The target is a DUF6641 family protein from Terasakiella, or possibly one domain of it: MMMTYLEKLKLEKEQKMNNQSPFERAKTKLLVNLDKQLKAAEAMVKGEKHLVERFAFVKADDGSKVKTLVKRPVRKWYWRDATGLVRFAVRVRNKRLELAAGKTDIVVGDDKELPAAIGVVMDAVKAGELDEPIRLTV

The starting binder is a nanobody: EVQLVESGGGQVETGGSLRLSCQASGSTSSIRAIAWFRQRPGKEREFVATITITGGRATYGSSVKGRFTISRDNAKSTVYLQMNSLKPEDTAVYYCYAVNFLSDSWGQGTQVTVSS

Folding the sequences together gives this model.
Amino acid sequence: MMMTYLEKLKLEKEQKMNNQSPFERAKTKLLVNLDKQLKAAEAMVKGEKHLVERFAFVKADDGSKVKTLVKRPVRKWYWRDATGLVRFAVRVRNKRLELAAGKTDIVVGDDKELPAAIGVVMDAVKAGELDEPIRLTV
Amino acid sequence: EVQLVESGGGQVETGGSLRLSCQASGSTSSIRAIAWFRQRPGKEREFVATITITGGRATYGSSVKGRFTISRDNAKSTVYLQMNSLKPEDTAVYYCYAVNFLSDSWGQGTQVTVSS
């Protein structure tokens, strides 16, 4: 009996390209994004701007677009509400994470207290306190 | 726990001035901001002004901006609301409110009556 062409090859089931679970990837990304928020908040308190590097296509002299490393502000997860208080919301995949039943927002108060509040959130993530709401996003 | 005591309410003619005080006691180090709200007859409670304790940043409701000034004296744990150019529509019960992490803390309210 002649072998088929595929029988001449060693076939295996799909090799997973990434062994991290969707949850572990989401948690790692959240910590990276929280650090960006922390640095932006620290700059704001000092009266400075915080820019992060990202690639963008920029027009070259010949009219072609070239992938260029540029600096851009981070999307802020904090804002001032109608009563003048600073709020912070943790985001995963551009949605506010529910931190308690029906509650997404952290009322920080003064903008000078925002870096400390973000630090507490980062510690909570590292301690696993946000694991369940993170799992619900995956 | 935080206790808030308002004072300085009363009756005044249109165009007059009053100064309200809100003195905080108890666990005052937990307070992030002090706000004033008011409840006009037949209306829901509405925002008047806020001041942050650490930074001293003041914010005003649109109906009182330019006429009212909020300030703080952290050494006395006291927040003031200076109300100038008072109008009959400013007649309300004024409530002090403390923003903190332990619990919601409201004062008992003080009546302000502005006569025509």

Residues are numbered sequentially along each chain, without an antibody scheme, and all edits are to the binder. The structures and binding effects here are computed, and experiments would be needed to confirm them.

The site combines an acidic patch, Asp110 and Glu113, with a strand surface carrying Leu85 and Val107 and a loop holding Thr83. Initially, the binder's Arg32 in CDR1 forms a salt bridge with Glu113, while Thr50, Thr52, Thr54, Gly55, Arg57 and Thr59 in CDR2 run from Thr83 to the acidic patch. Framework Phe47 rests against Thr83, and Val99 in CDR3 against Leu85 and Val107.

What happens with Arg32 to Tyr, Arg57 to Ser and Thr59 to Asn? The mutant ranks far lower, with no reliable docking. Tyr cannot supply Arg32's salt bridge to the target's Glu113, a plausible cost, but the side chains that met Arg80, Thr83 and Gly84 change too.

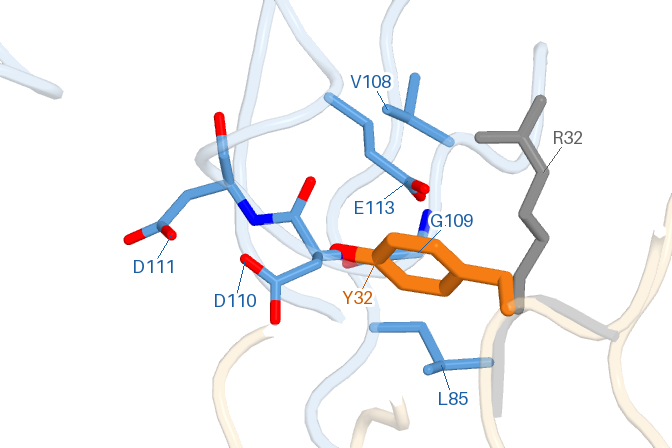
Arg32 to Tyr, overlaid on the starting pose near Leu85, Asp110 and Glu113, with the old side chain gray, the new one orange and target residues blue. Dashes in these pictures mark polar contacts in a single prediction; the text goes by what most predictions agree on, which may be fewer bonds.

How do Thr50 to Gln, Thr52 to Lys and Thr54 to His fare? They rank far lower, and the pose is uncertain. These threonines hydrogen-bonded to the target's Thr83 backbone, Asp110 and Glu113, respectively. Larger side chains may not fit the same close spacing.

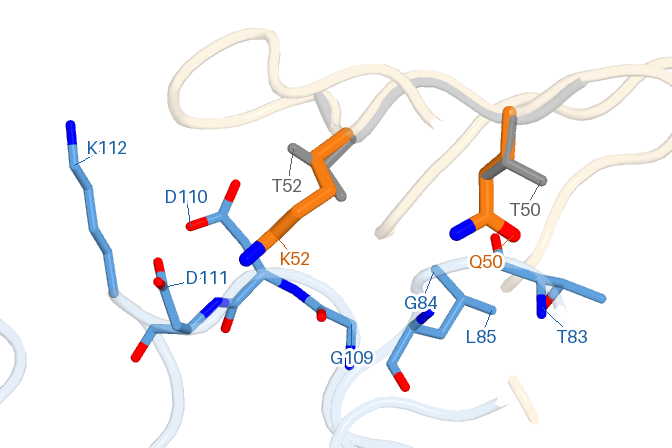
Thr52 to Lys and Thr50 to Gln, overlaid on the starting pose near Thr83, Leu85 and Asp110.

What about Thr54 to Asp, Gly55 to Ser and Arg57 to Leu? This mutant also ranks far lower, without a dependable pose. Asp puts negative charge where Thr54 bonded to the target's Glu113, and Leu removes a nearby positive charge, so repulsion is a reasonable suspect.

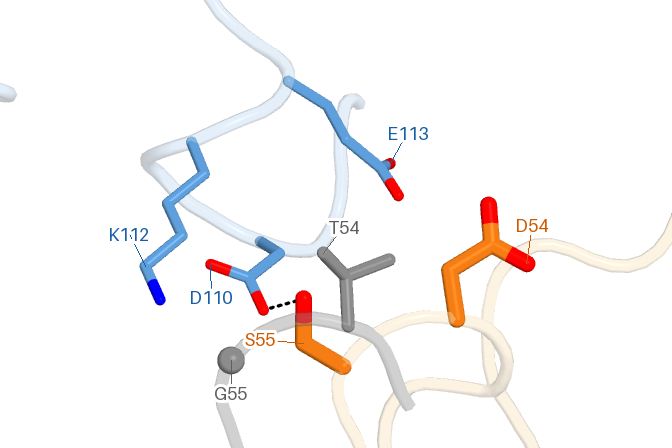
Thr54 to Asp and Gly55 to Ser beside Asp110, Lys112 and Glu113.

Where do Arg32 to Glu, Ala33 to Ser and Arg57 to Lys leave the design? It ranks far lower and has no settled placement. Reversing the charge opposite the target's Glu113 probably matters more than the two milder edits, though none is isolated.

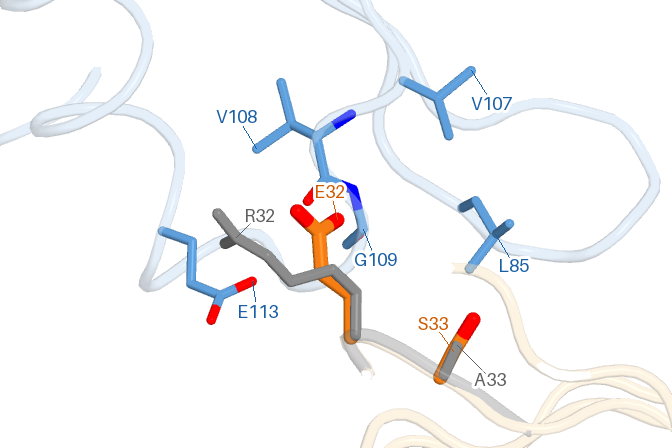
Arg32 to Glu and Ala33 to Ser, overlaid on the starting pose near Leu85 and Glu113.

What does Thr54 to Arg do alone? The ranking is about the same, so the start is kept. A hydrogen bond to the target's Glu113 gives way to simple contact, without a salt bridge, while the binder's Ala33 settles against Leu85.

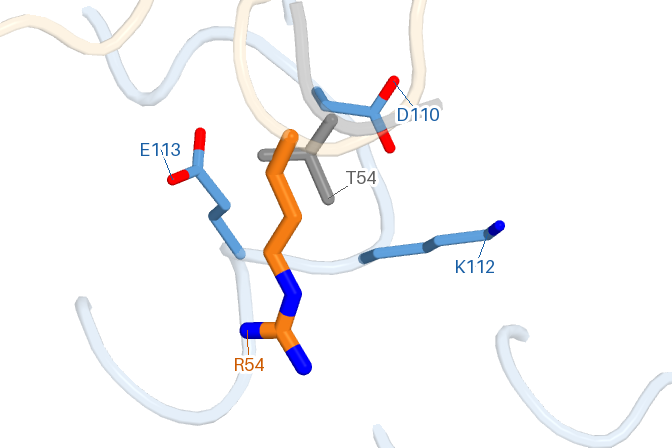
Thr54 to Arg near Asp110, Lys112 and Glu113.

And Gly55 to Thr alone? It ranks about level and is set aside. Thr keeps the backbone hydrogen bond to the target's Asp110, adds another through its side chain and touches Lys112. The extra contacts bring no clear predicted benefit.

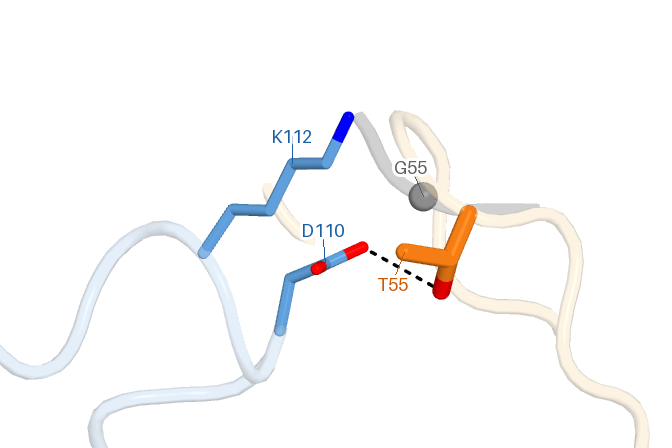
Gly55 to Thr beside Asp110 and Lys112.

How does the design respond to Gly56 to Ile, Thr59 to Ser and Phe101 to Tyr? It ranks lower, with an uncertain pose. Ser lacks a methyl group that may help Thr59 fit the target's Thr83 and Gly84. Gly56 and Phe101 only grazed the target, though replacing glycine could strain CDR2.

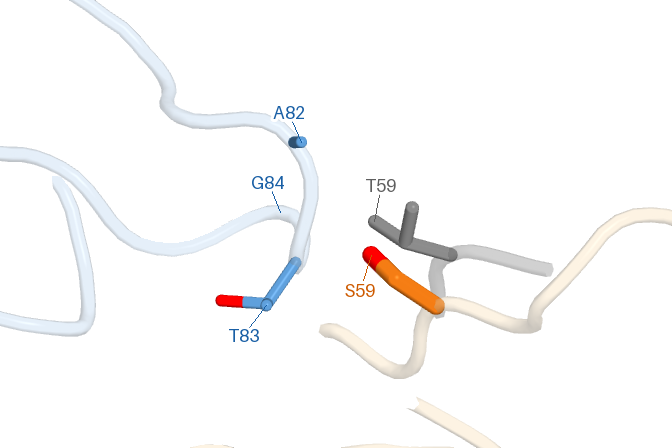
Thr59 to Ser near Ala82, Thr83 and Gly84.

What comes of Arg32 to Ile, Thr54 to Arg and Asn100 to Thr? The mutant ranks far higher and becomes the best design so far. Arg54 takes over the salt bridge to the target's Glu113, while Ile32 only brushes Val107 to Gly109. Ala33 meets Leu85, Gly55 loses its bond to Asp110, and position 100 still makes no lasting contact. Arg54 alone was neutral, so the gain seems to need the other edits, and the contacts do not fully explain it.

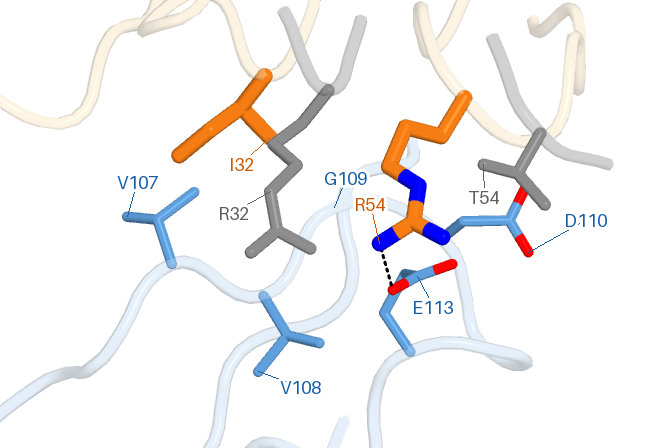
Arg32 to Ile and Thr54 to Arg near Val107, Asp110 and Glu113.

From that design, what do Thr50 to Ile, Arg54 to Tyr and Arg57 to Lys do? They rank far lower, leaving no trustworthy pose. Ile cannot offer Thr50's hydrogen bond to the target's Thr83, and Tyr cannot form a salt bridge with Glu113. Lys retains the charge that paired with Asp111.

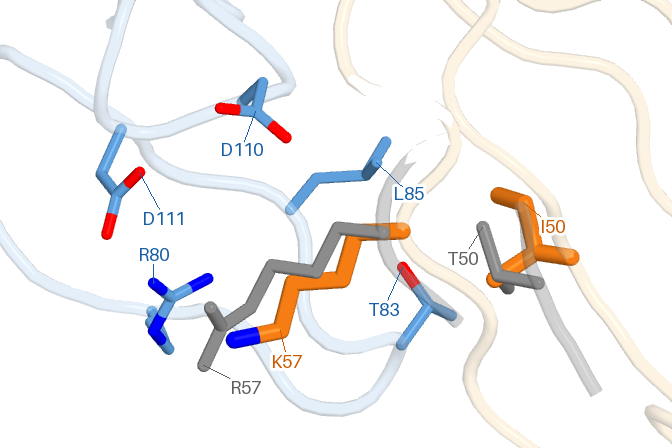
Arg57 to Lys and Thr50 to Ile near Arg80, Thr83, Leu85 and Asp111.

What is the effect of Gly55 to Thr, Val99 to Ala and Asp104 to Glu? The mutant ranks higher, and all three are carried forward. Thr55 hydrogen-bonds to the target's Asp110, and Ala99 shifts from Leu85 to Val107, which Ile32 now also presses against. The binder's Phe101 lies against Ile106 and forms a backbone-to-backbone hydrogen bond with Val107. Thr50 and Thr52 lose their hydrogen bonds, and Glu104 makes no lasting contact. The smaller Ala may let CDR3 approach the strand, but it is not tested alone.

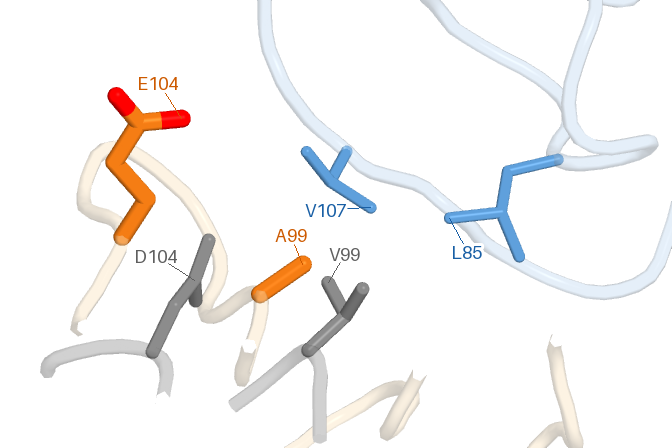
Val99 to Ala and Asp104 to Glu, with Leu85 and Val107.

How do Thr59 to Gln, Phe101 to Glu and Leu102 to Trp compare? They rank far lower, and docking is unreliable. Phe101 and Leu102 covered the target's Ile106, with Leu102 also reaching its Leu99. A charge and a bulky ring may both suit this hydrophobic surface poorly.

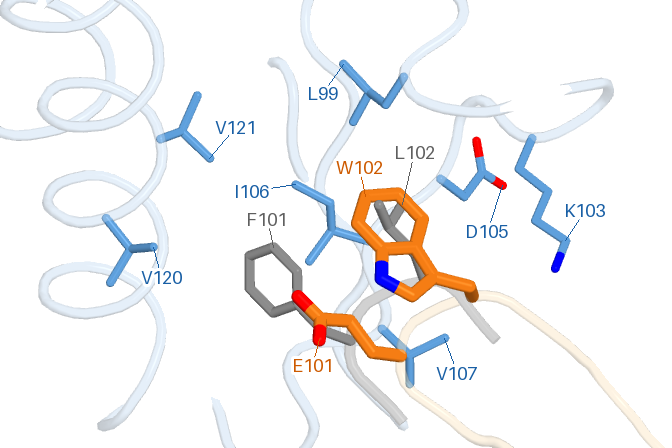
Leu102 to Trp and Phe101 to Glu near Leu99, Ile106 and Val120.

What about Ile32 to Lys, Arg57 to Trp and Phe101 to Thr? The result ranks far lower, with no credible pose. Trp forfeits Arg57's salt bridge to the target's Asp110, and Thr offers much less surface to Ile106. Either could mask whatever Lys32 does.

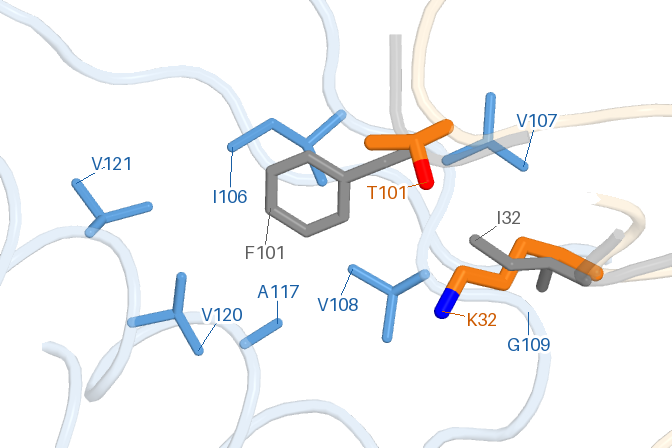
Phe101 to Thr and Ile32 to Lys near Ile106, Val107 and Val120.

Where do Ile32 to Glu, Arg57 to His and Ser103 to Thr land? The mutant ranks far lower, its placement unresolved. Glu adds negative charge near the target's Glu113, and the mostly neutral His is a poor partner for Asp110, probably a double electrostatic cost. Ser103 had only glancing contact.

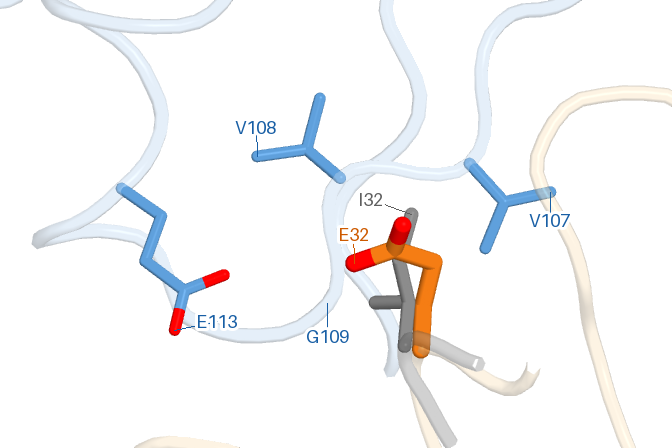
Ile32 to Glu near Val107, Val108 and Glu113.

What follows from Arg54 to Ala, Arg57 to Lys and Phe101 to Met? The ranking holds about steady, and the edits are not kept. Lys57 preserves the salt bridge to the target's Asp110, and Met101 preserves the Ile106 contact and Val107 backbone bond. Ala54 gives up the bridge to Glu113, while Thr50 regains Thr83 and Leu85. That bridge thus seems dispensable here.

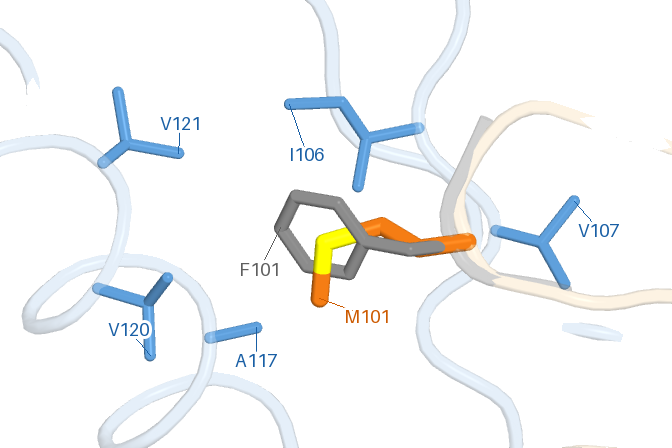
Phe101 to Met near Ile106, Val107, Ala117 and Val120.

What does Ile32 to Arg do by itself? It ranks higher, giving a new best design so far. Ile only lay against the target's Val107. Arg lies along Val107 and Val108, hydrogen-bonds to the Val108 backbone and forms a salt bridge with Glu113. Thr50 recovers Thr83 and Leu85, and Phe101 reaches Ala117. Arginine's long stem and charged tip appear to suit a strand bordered by an acid.

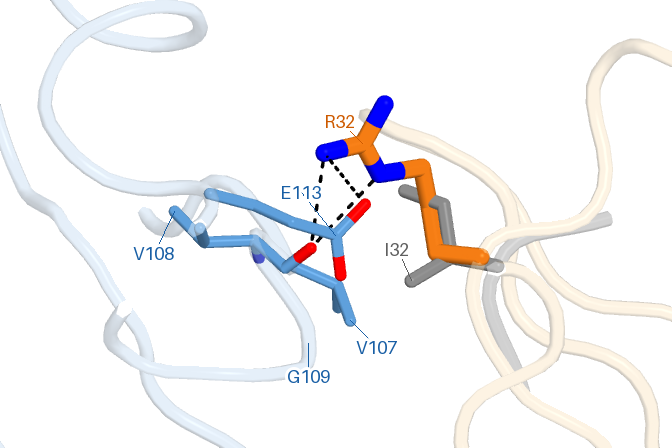
Ile32 to Arg beside Val107, Val108, Gly109 and Glu113.

How do Arg32 to His, Arg57 to Lys and Leu102 to Trp perform? This mutant ranks far lower and lacks a reliable pose. His probably has neither the reach nor the charge to link the target's Val108 and Glu113, and Trp may crowd Leu99 and Ile106. Lys57 was tolerated in one earlier combination, making it a weaker suspect.

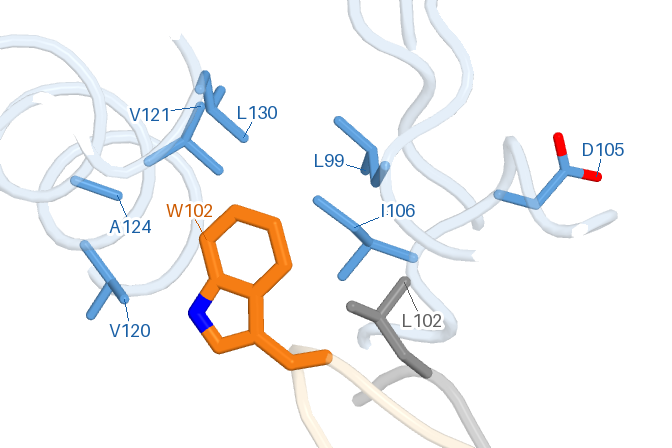
Leu102 to Trp near Leu99, Ile106 and Val120.

What happens with Ala33 to Leu, Thr50 to Ser and Phe101 to Leu? The design ranks far lower, with its pose in doubt. Ala33 and Thr50 both met the target's Leu85, where Leu may overfill the space and Ser underfill it. Leu101 stays hydrophobic but may span Ile106, Ala117 and Val120 less well.

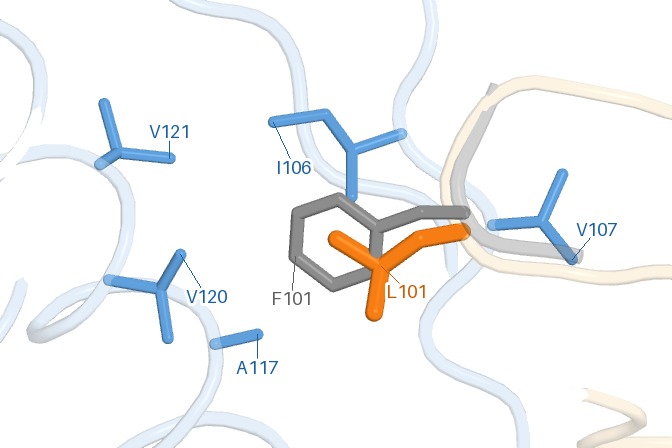
Phe101 to Leu near Ile106, Ala117 and Val120.

And Ala99 to Arg, Phe101 to Trp and Leu102 to Ala? The mutant ranks far lower. Arg99 still touches the target's Val107, but Trp101 leaves Ile106, Val120 and the Val107 backbone for Val108, Glu113, Ala116 and Ala117. Ala102 loses its contacts, and Arg32 parts from Val107 and Val108. The new contacts apparently cannot replace the hydrophobic fit and strand pairing.

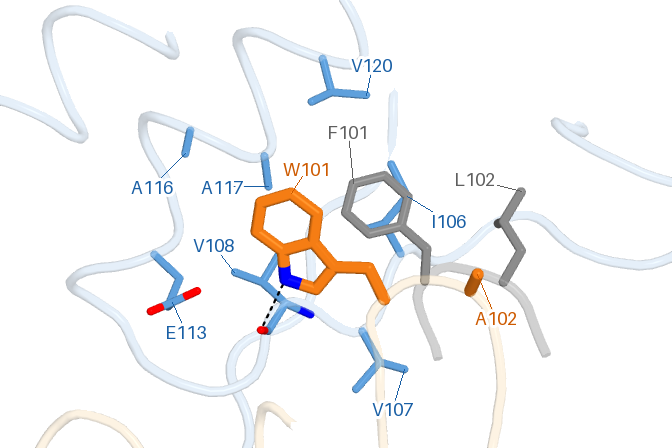
Phe101 to Trp and Leu102 to Ala near Ile106, Val108, Glu113 and Ala117.

The best design overall is the mutant that restored Arg32. It ranks far higher than the start, has a confidently predicted interface, and carries Thr54 to Arg, Gly55 to Thr, Val99 to Ala, Asn100 to Thr and Asp104 to Glu.

Its sequence is: EVQLVESGGGQVETGGSLRLSCQASGSTSSIRAIAWFRQRPGKEREFVATITIRTGRATYGSSVKGRFTISRDNAKSTVYLQMNSLKPEDTAVYYCYAATFLSESWGQGTQVTVSS

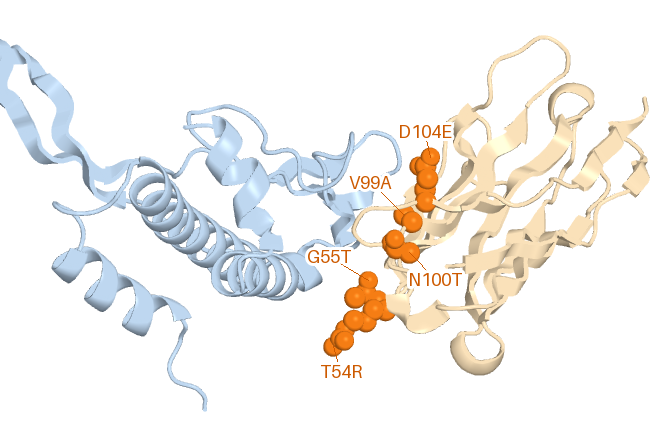
The whole final complex, with the target pale blue, the binder pale orange and side chains that differ from the start as orange spheres.

The predictions favor a binder that meets the target's acidic patch with positive charges and hydrogen-bond donors: Arg32 for Glu113 and the Val108 backbone, Thr55 for Asp110, and Arg57, or perhaps Lys, also for Asp110. Arg32 has the most direct support, from a single edit, while position 54 appears more forgiving.

In CDR3, they favor a small Ala99 against the target's Val107, Phe101 (or perhaps Met) against Ile106 with its backbone paired to Val107, and Leu102 over the target's Leu99 and Ile106. Compact Ala33, Thr50 and Thr59 suit the stretch from Thr83 to Leu85.

The edits to avoid, all judged from combinations, are acidic residues at binder positions 32 and 54, loss of positive charge at 57, polar residues at 101, Trp at 101 or 102, and bulk against the target's Leu85.